User: The target is a RES domain-containing protein from Xanthomonadales: MCWPPTRIAFWRPRSANTVRKRMPAGKPWVSKPPAMRPLAVGPIYWHVYHADYPPLSANPFSKARLALVDPEGGKKSPFGMFYLASDFAGALWEVVLRYVEPDDARNVRVDIATLAGMRAVRLRLRRDGAPVLELGQPGLRMLFAADSPESVAVASLIAEPDHHKTHTEAARLREDLIRVGVGDMPVLAWPSRQHNPSTVYLAYAPPMAADWWELVDEPQPLDTPAGHALIRAELERCGFHWVPLETNATPPPEEP

The starting binder is a nanobody: QVQLVESGGGLVQSGDSLRLSCTASGRSISNLDMGWYRQAPGKRRELVADILFYGGTKYADSVKGRFTISRDNTKDTVYLQMNSLKPEDTAVYYCNAVHEGVPLEYWGKGTQVTVSS

The two are predicted to dock like this:
Amino acid sequence: MCWPPTRIAFWRPRSANTVRKRMPAGKPWVSKPPAMRPLAVGPIYWHVYHADYPPLSANPFSKARLALVDPEGGKKSPFGMFYLASDFAGALWEVVLRYVEPDDARNVRVDIATLAGMRAVRLRLRRDGAPVLELGQPGLRMLFAADSPESVAVASLIAEPDHHKTHTEAARLREDLIRVGVGDMPVLAWPSRQHNPSTVYLAYAPPMAADWWELVDEPQPLDTPAGHALIRAELERCGFHWVPLETNATPPPEEP
Amino acid sequence: QVQLVESGGGLVQSGDSLRLSCTASGRSISNLDMGWYRQAPGKRRELVADILFYGGTKYADSVKGRFTISRDNTKDTVYLQMNSLKPEDTAVYYCNAVHEGVPLEYWGKGTQVTVSS
């Protein structure tokens, strides 16, 4: 299992000269070690993963929101990204339902080929959790005043649809934390863009490790009739109807 | 498991066009982020372009406006259309596939592109 990120990668954030700025120029994420609450021990966290890997494997190739990516490309990040959601709906909408496109009758066409090998698992922390840096309200007030330009910039960052644009800010956050003596990346938390009532958590490995987590029960395959029924139930809870893909249509190919 | 096979490389003149293809087998690419990387002799491998499974694209500054990445999920194939080629584009071009939610990464064996002045 490729749990820890590779340690020989020359991962260094590049200058942000080709990326739009999201924070006001010259304003760090932190100017002193932030006061952070621990990730809560009692709740259930949901994680979606692929059956080719153990359920607690972090992904050093992730290009998702706030990933710490290799700035040169072509190499593993020295960090693995491990995303969790506060509930099943959040996990589904973030991972397998991300670009559902309903029509006027609220029909949706989820391609079952994208579910192949996908599993959902419920996790509980084994012990006191690592610190959480909260990027959503009200916790963001620990970093910036609620009406500040910085708070608005963070709100824009967590709503940004193009994940590539979040990677520069993630790298800058890491640098700012190191500068104030926080060597380990905290867990980041924010409201899901895909399912607003849910919270998304990003744990970086390191320091995240498989022994942080207990599997509450057996993983749920999403590519079985039972898994499809759970997805259909979630879609129906949102007022959508899962219908088959059209096999004889010639509409435009998948549009971004 | 995914196996990636690149094709379409060759020797061309400055200003010419080439189209690279990368065909996957063993798994649908519909939920994979696909990309093209290149490595010139004595240089580090660099990202050329990628296309995320939901369609977002990114290009290296050196190729913006000249190269276009696209995908055809029904053929499990990703393309790199390379226009206005320059000698600086000479490299081995590698296809890459990653899954956002799992630590899967696959590489093709590469295809040589050589651009004469």

How does it sit on the target?

Advisor: All structures and binding changes here come from computed predictions, not measurements. With each chain numbered sequentially, CDR3 lies against target Y53, F61 and A64, its backbone hydrogen bonding to target N59. In CDR2, D50 forms a salt bridge with target K63 and a hydrogen bond with target H164. CDR1 reaches target H50 and T114, while the framework rests on target G73 and G74.

User: G56 in CDR2 only grazes target H164. Would the G56Y candidate bind less well than the starting design?

Advisor: No, it is predicted to bind far better, and it becomes the current lead. Y56 lies against target P161 and D162, so its ring probably covers surface that glycine leaves open.

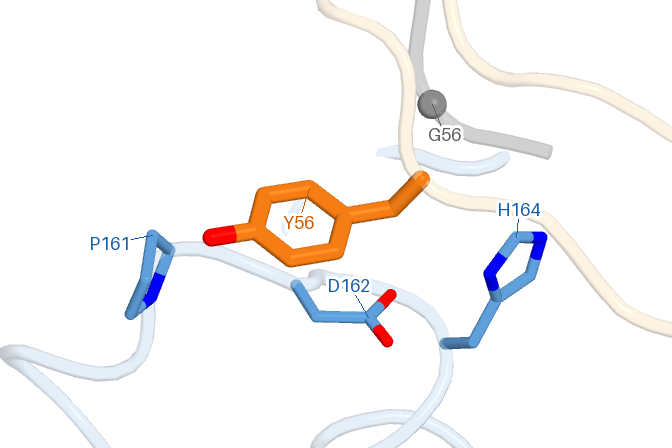
G56Y, with the old residue gray, the new one orange, and target P161, D162 and H164 blue. In every panel, a dashed line is a polar contact in that particular model; the description keeps to bonds found in a majority of the models.

User: K58 in CDR2 rests against target H164. Is binding impaired by K58E?

Advisor: Yes, predicted binding is severely impaired, so K58 stays. The pose shifts and E58 sits close to target D162, suggesting repulsion between the negative charges.

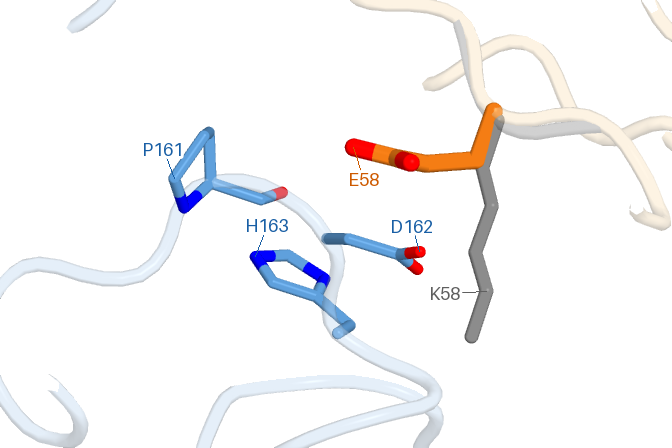
K58E near target P161, D162 and H163, with the old binder laid onto the new pose.

User: In CDR2, D50 bonds with target K63 and H164, L52 touches both and H163, and F53 meets target R98 and Y99. Is D50E+L52M+F53I harmful or helpful?

Advisor: Very harmful, according to the prediction, and none is kept. No reliable pose emerges. Lengthening D50 might disturb its salt bridge, but the blame cannot be assigned to one replacement.

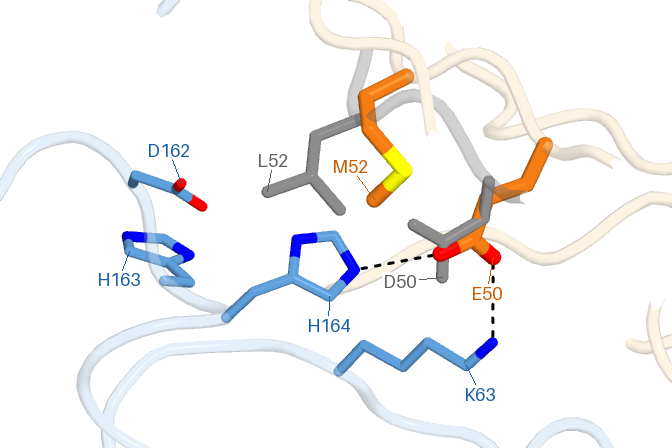
D50E+L52M beside target K63, D162, H163 and H164.

User: Y54 in CDR2 touches target R98 and hydrogen bonds to target H163 and the P161 backbone. Does the Y54H candidate hold on more tightly?

Advisor: Seemingly not; its modelled grip stays similar, and the current lead stands. H54 keeps only the bond to target P161, which suggests that tyrosine's other contacts are dispensable.

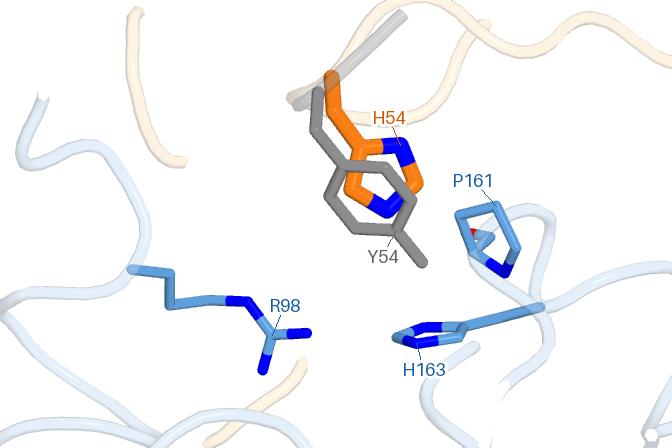
Y54H beside target R98, P161 and H163.

User: Binder F53 leans on target R98 and Y99. In which direction does F53W push binding?

Advisor: Nowhere; predicted binding stays about level, so F53 remains. Tryptophan meets the same target residues, and its larger ring apparently adds little.

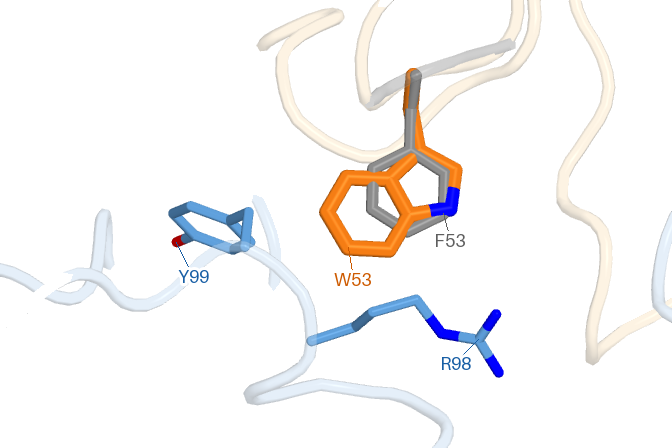
F53W beside target R98 and Y99.

User: L104 in CDR3 nestles against target H50 and Y53. Would the L104V candidate bind less well than the current lead?

Advisor: Yes, far less well in the prediction, so it is dropped. Valine still touches target Y53 but loses H50, and the pose shifts. The shorter side chain may lack the necessary reach.

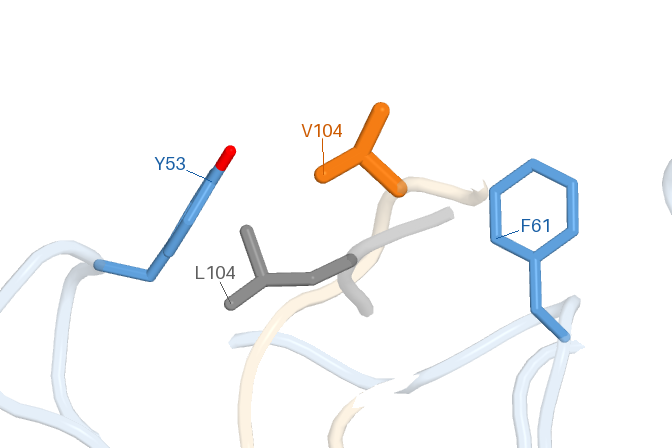
L104V near target Y53 and F61, with the old binder laid onto the new pose.

User: Binder L52 contacts target K63, H163 and H164. Is binding impaired by L52A?

Advisor: Yes, computed binding is badly impaired, and the current lead is unchanged. The candidate has no dependable pose. In this setting, trimming leucine plausibly removes support beside the salt bridge made by binder D50.

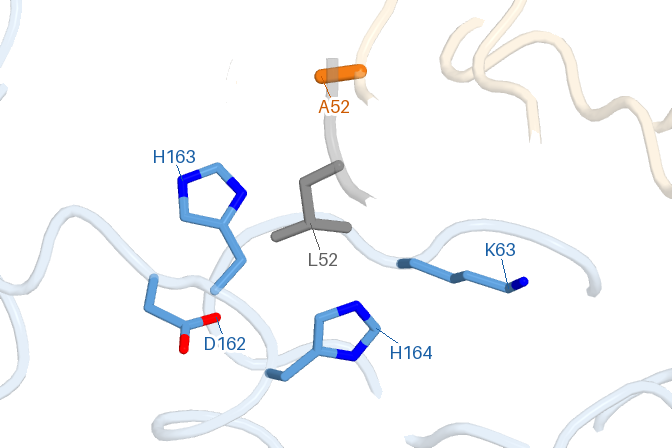
L52A beside target K63, D162, H163 and H164.

User: E100 in CDR3 forms a salt bridge with target R98, hydrogen bonds to target H163 and touches target A64. Its backbone bonds to target N59 and S62. Is E100R harmful or helpful?

Advisor: Harmful, apparently, with a large predicted loss, so E100 stays. Arginine keeps the contacts with target S62 and A64 but loses the other bonds. It also puts a positive charge beside target R98, probably turning attraction into repulsion.

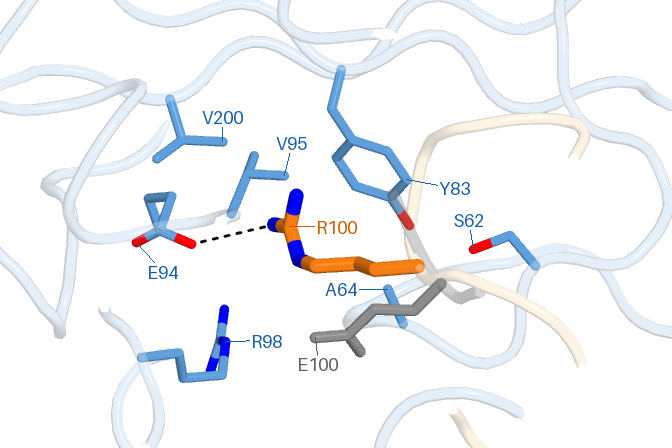
E100R among target S62, A64, Y83, E94, V95 and R98.

User: T57 in CDR2 just brushes target H164. Does the T57I candidate hold on more tightly?

Advisor: Seemingly not; its predicted grip loosens sharply, and it is set aside. Its placement is uncertain, and threonine's slight contact does not explain so large a loss.

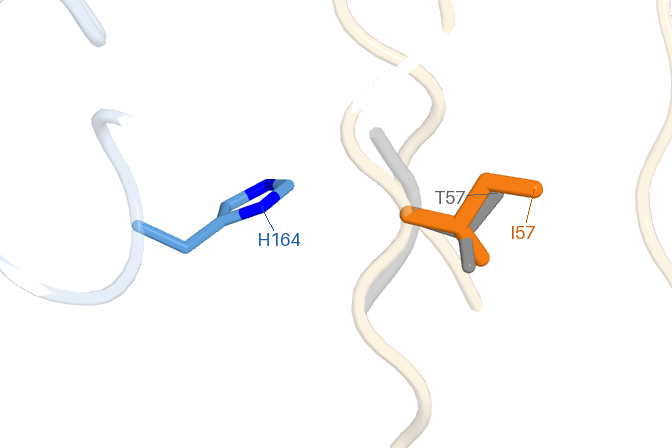
T57I near target H164, with the candidate laid onto the earlier pose.

User: E105 in CDR3 lies against target F61. In which direction does E105R push binding?

Advisor: Steeply downward in the prediction, so E105 is retained. There is no trustworthy pose to inspect, though a positive charge may be unwelcome near target K63 and K75.

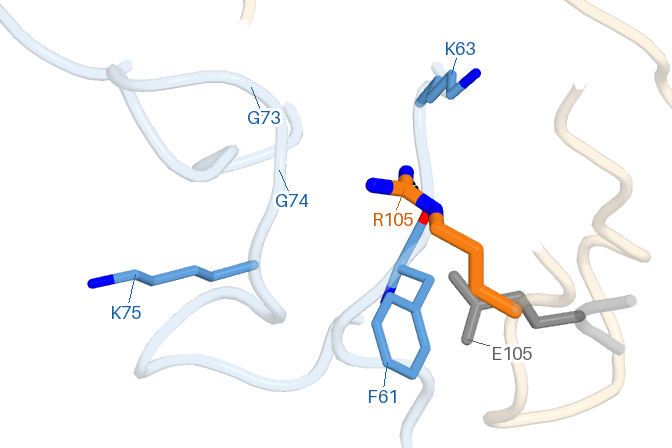
E105R near target F61, K63, G73, G74 and K75.

User: Back at binder L104, which touches target H50 and Y53, would the L104A candidate bind less well than the current lead?

Advisor: Yes, it is expected to bind far less well, and leucine stays. Alanine only skims target Y53 and F61. Together with the valine result, this suggests that the position needs leucine's length and bulk.

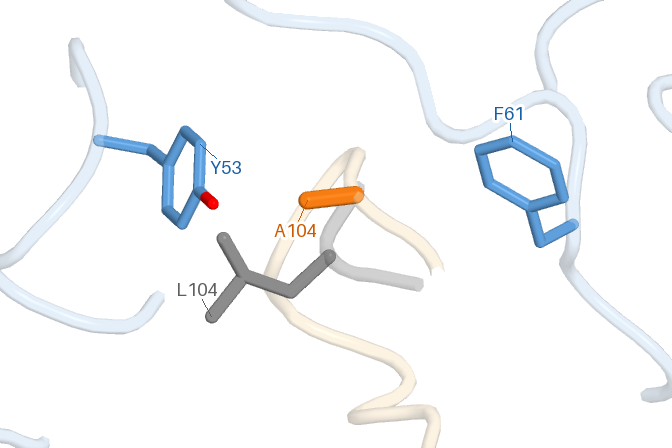
L104A near target Y53 and F61, with the old binder laid onto the new pose.

User: Binder L52 touches target K63, H163 and H164, binder Y54 engages target R98, P161 and H163, and G101 in CDR3 hardly reaches target V48 and N59. Is binding impaired by L52A+Y54L+G101F?

Advisor: Not at all; predicted binding is enhanced, and this candidate becomes the current lead. A52 only grazes target H164, L54 rests on target R98 and Y99, and F101 fits against target A64, Y83 and V95. Filling that hydrophobic patch may offset the loss seen with L52A alone, but no candidate isolates G101F or Y54L, so the gain belongs to the combination.

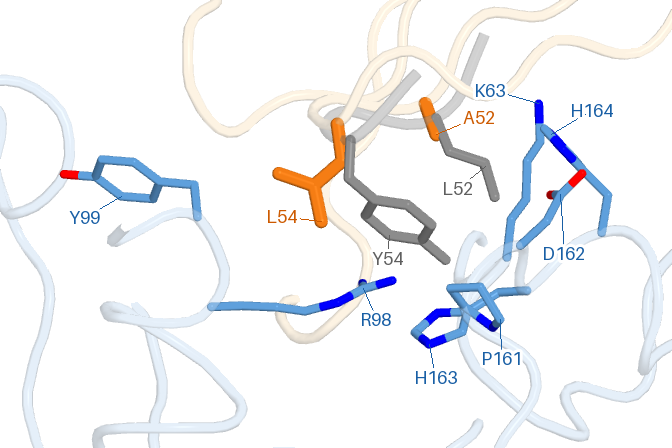
L52A+Y54L among target K63, R98, Y99, P161, H163 and H164.

User: V102 in CDR3 touches target Y49 and H50, and its backbone bonds to target N59. Is V102I harmful or helpful?

Advisor: Helpful, the prediction says, and it joins the current lead. Isoleucine keeps the backbone bond and contacts target H50, Y53 and M118, so its extra carbon probably fills the space better. Framework R44 and L47 also gain bonds to target D70 and E72 respectively, while binder N31 lets go of target T114, so the effect may not be purely local.

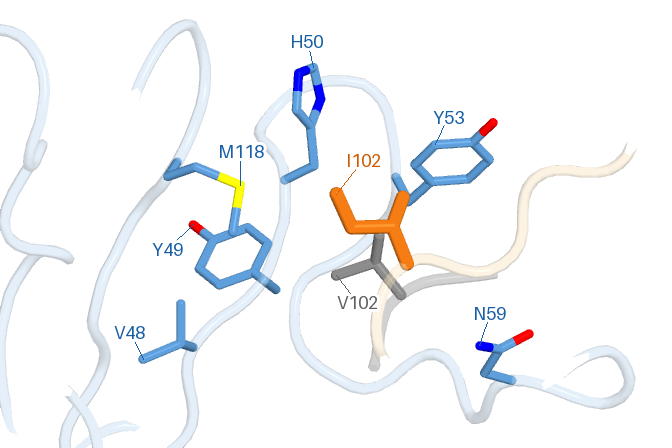
V102I among target Y49, H50, Y53, N59 and M118.

User: Binder L54 now sits against target R98 and Y99. Does the L54W candidate hold on more tightly?

Advisor: Seemingly not; its computed grip loosens greatly, so L54 remains. No convincing pose forms. Tyrosine and histidine are tolerated here in an earlier setting, so tryptophan may be too bulky for this one.

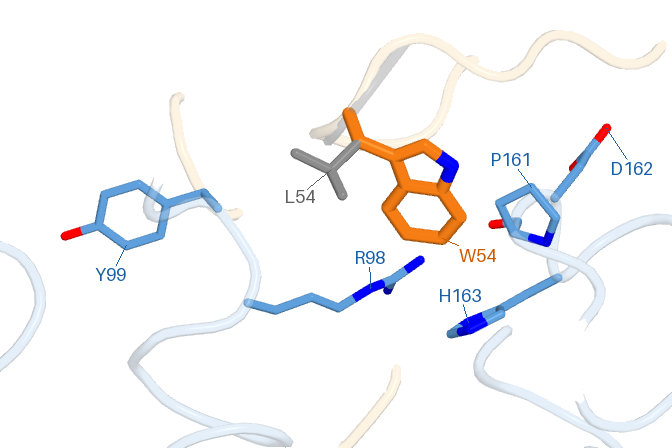
L54W near target R98, Y99, P161 and H163, with the candidate laid onto the earlier pose.

User: Binder E100 still pairs with target R98, bonds to target H163, N59 and S62, and touches target A64. In which direction does E100F push binding?

Advisor: Downward, by a wide predicted margin, and the replacement is discarded. The pose is unresolved. Like arginine, phenylalanine cannot form a salt bridge with target R98, which suggests that the negative charge matters.

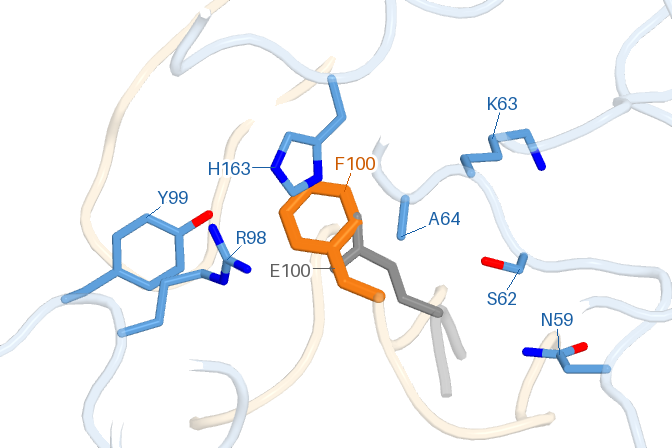
E100F among target N59, S62, A64, R98 and H163.

User: Which design comes out best overall?

Advisor: The one carrying L52A+Y54L+G56Y+G101F+V102I, which is predicted to bind far better than the start: QVQLVESGGGLVQSGDSLRLSCTASGRSISNLDMGWYRQAPGKRRELVADIAFLGYTKYADSVKGRFTISRDNTKDTVYLQMNSLKPEDTAVYYCNAVHEFIPLEYWGKGTQVTVSS

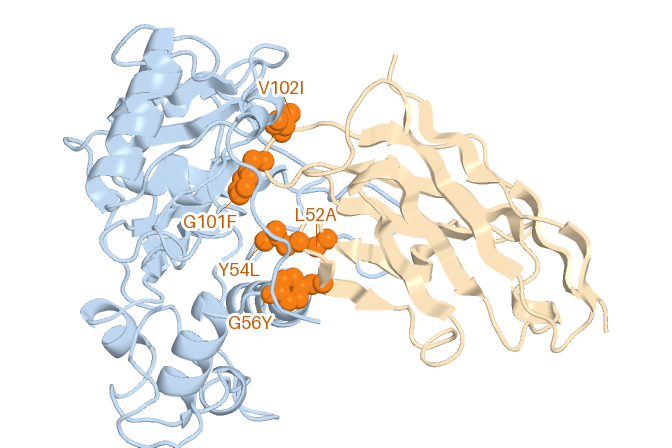
The final complex, with the target pale blue, the binder pale orange and the changed side chains as orange spheres.

User: What does this target want from a binder?

Advisor: The predictions favor added hydrophobic contact around preserved polar bonds. That means tyrosine at binder position 56 against target P161 and D162, isoleucine at 102 against target H50, Y53 and M118, and leucine kept at 104. Phenylalanine at 101, against target A64, Y83 and V95, is favored in company with binder A52 and L54.

Among polar contacts, they favor binder E100 facing target R98 and retain both the CDR3 backbone bonds to target N59 and binder D50 facing target K63, though D50 is never changed alone. Tryptophan at binder 53 and histidine at 54 bring no predicted gain. The predictions argue against reversing the binder's charge at 58, 100 or 105, shortening 104, trimming 52 on its own, or placing isoleucine at 57, tryptophan at 54 or phenylalanine at 100.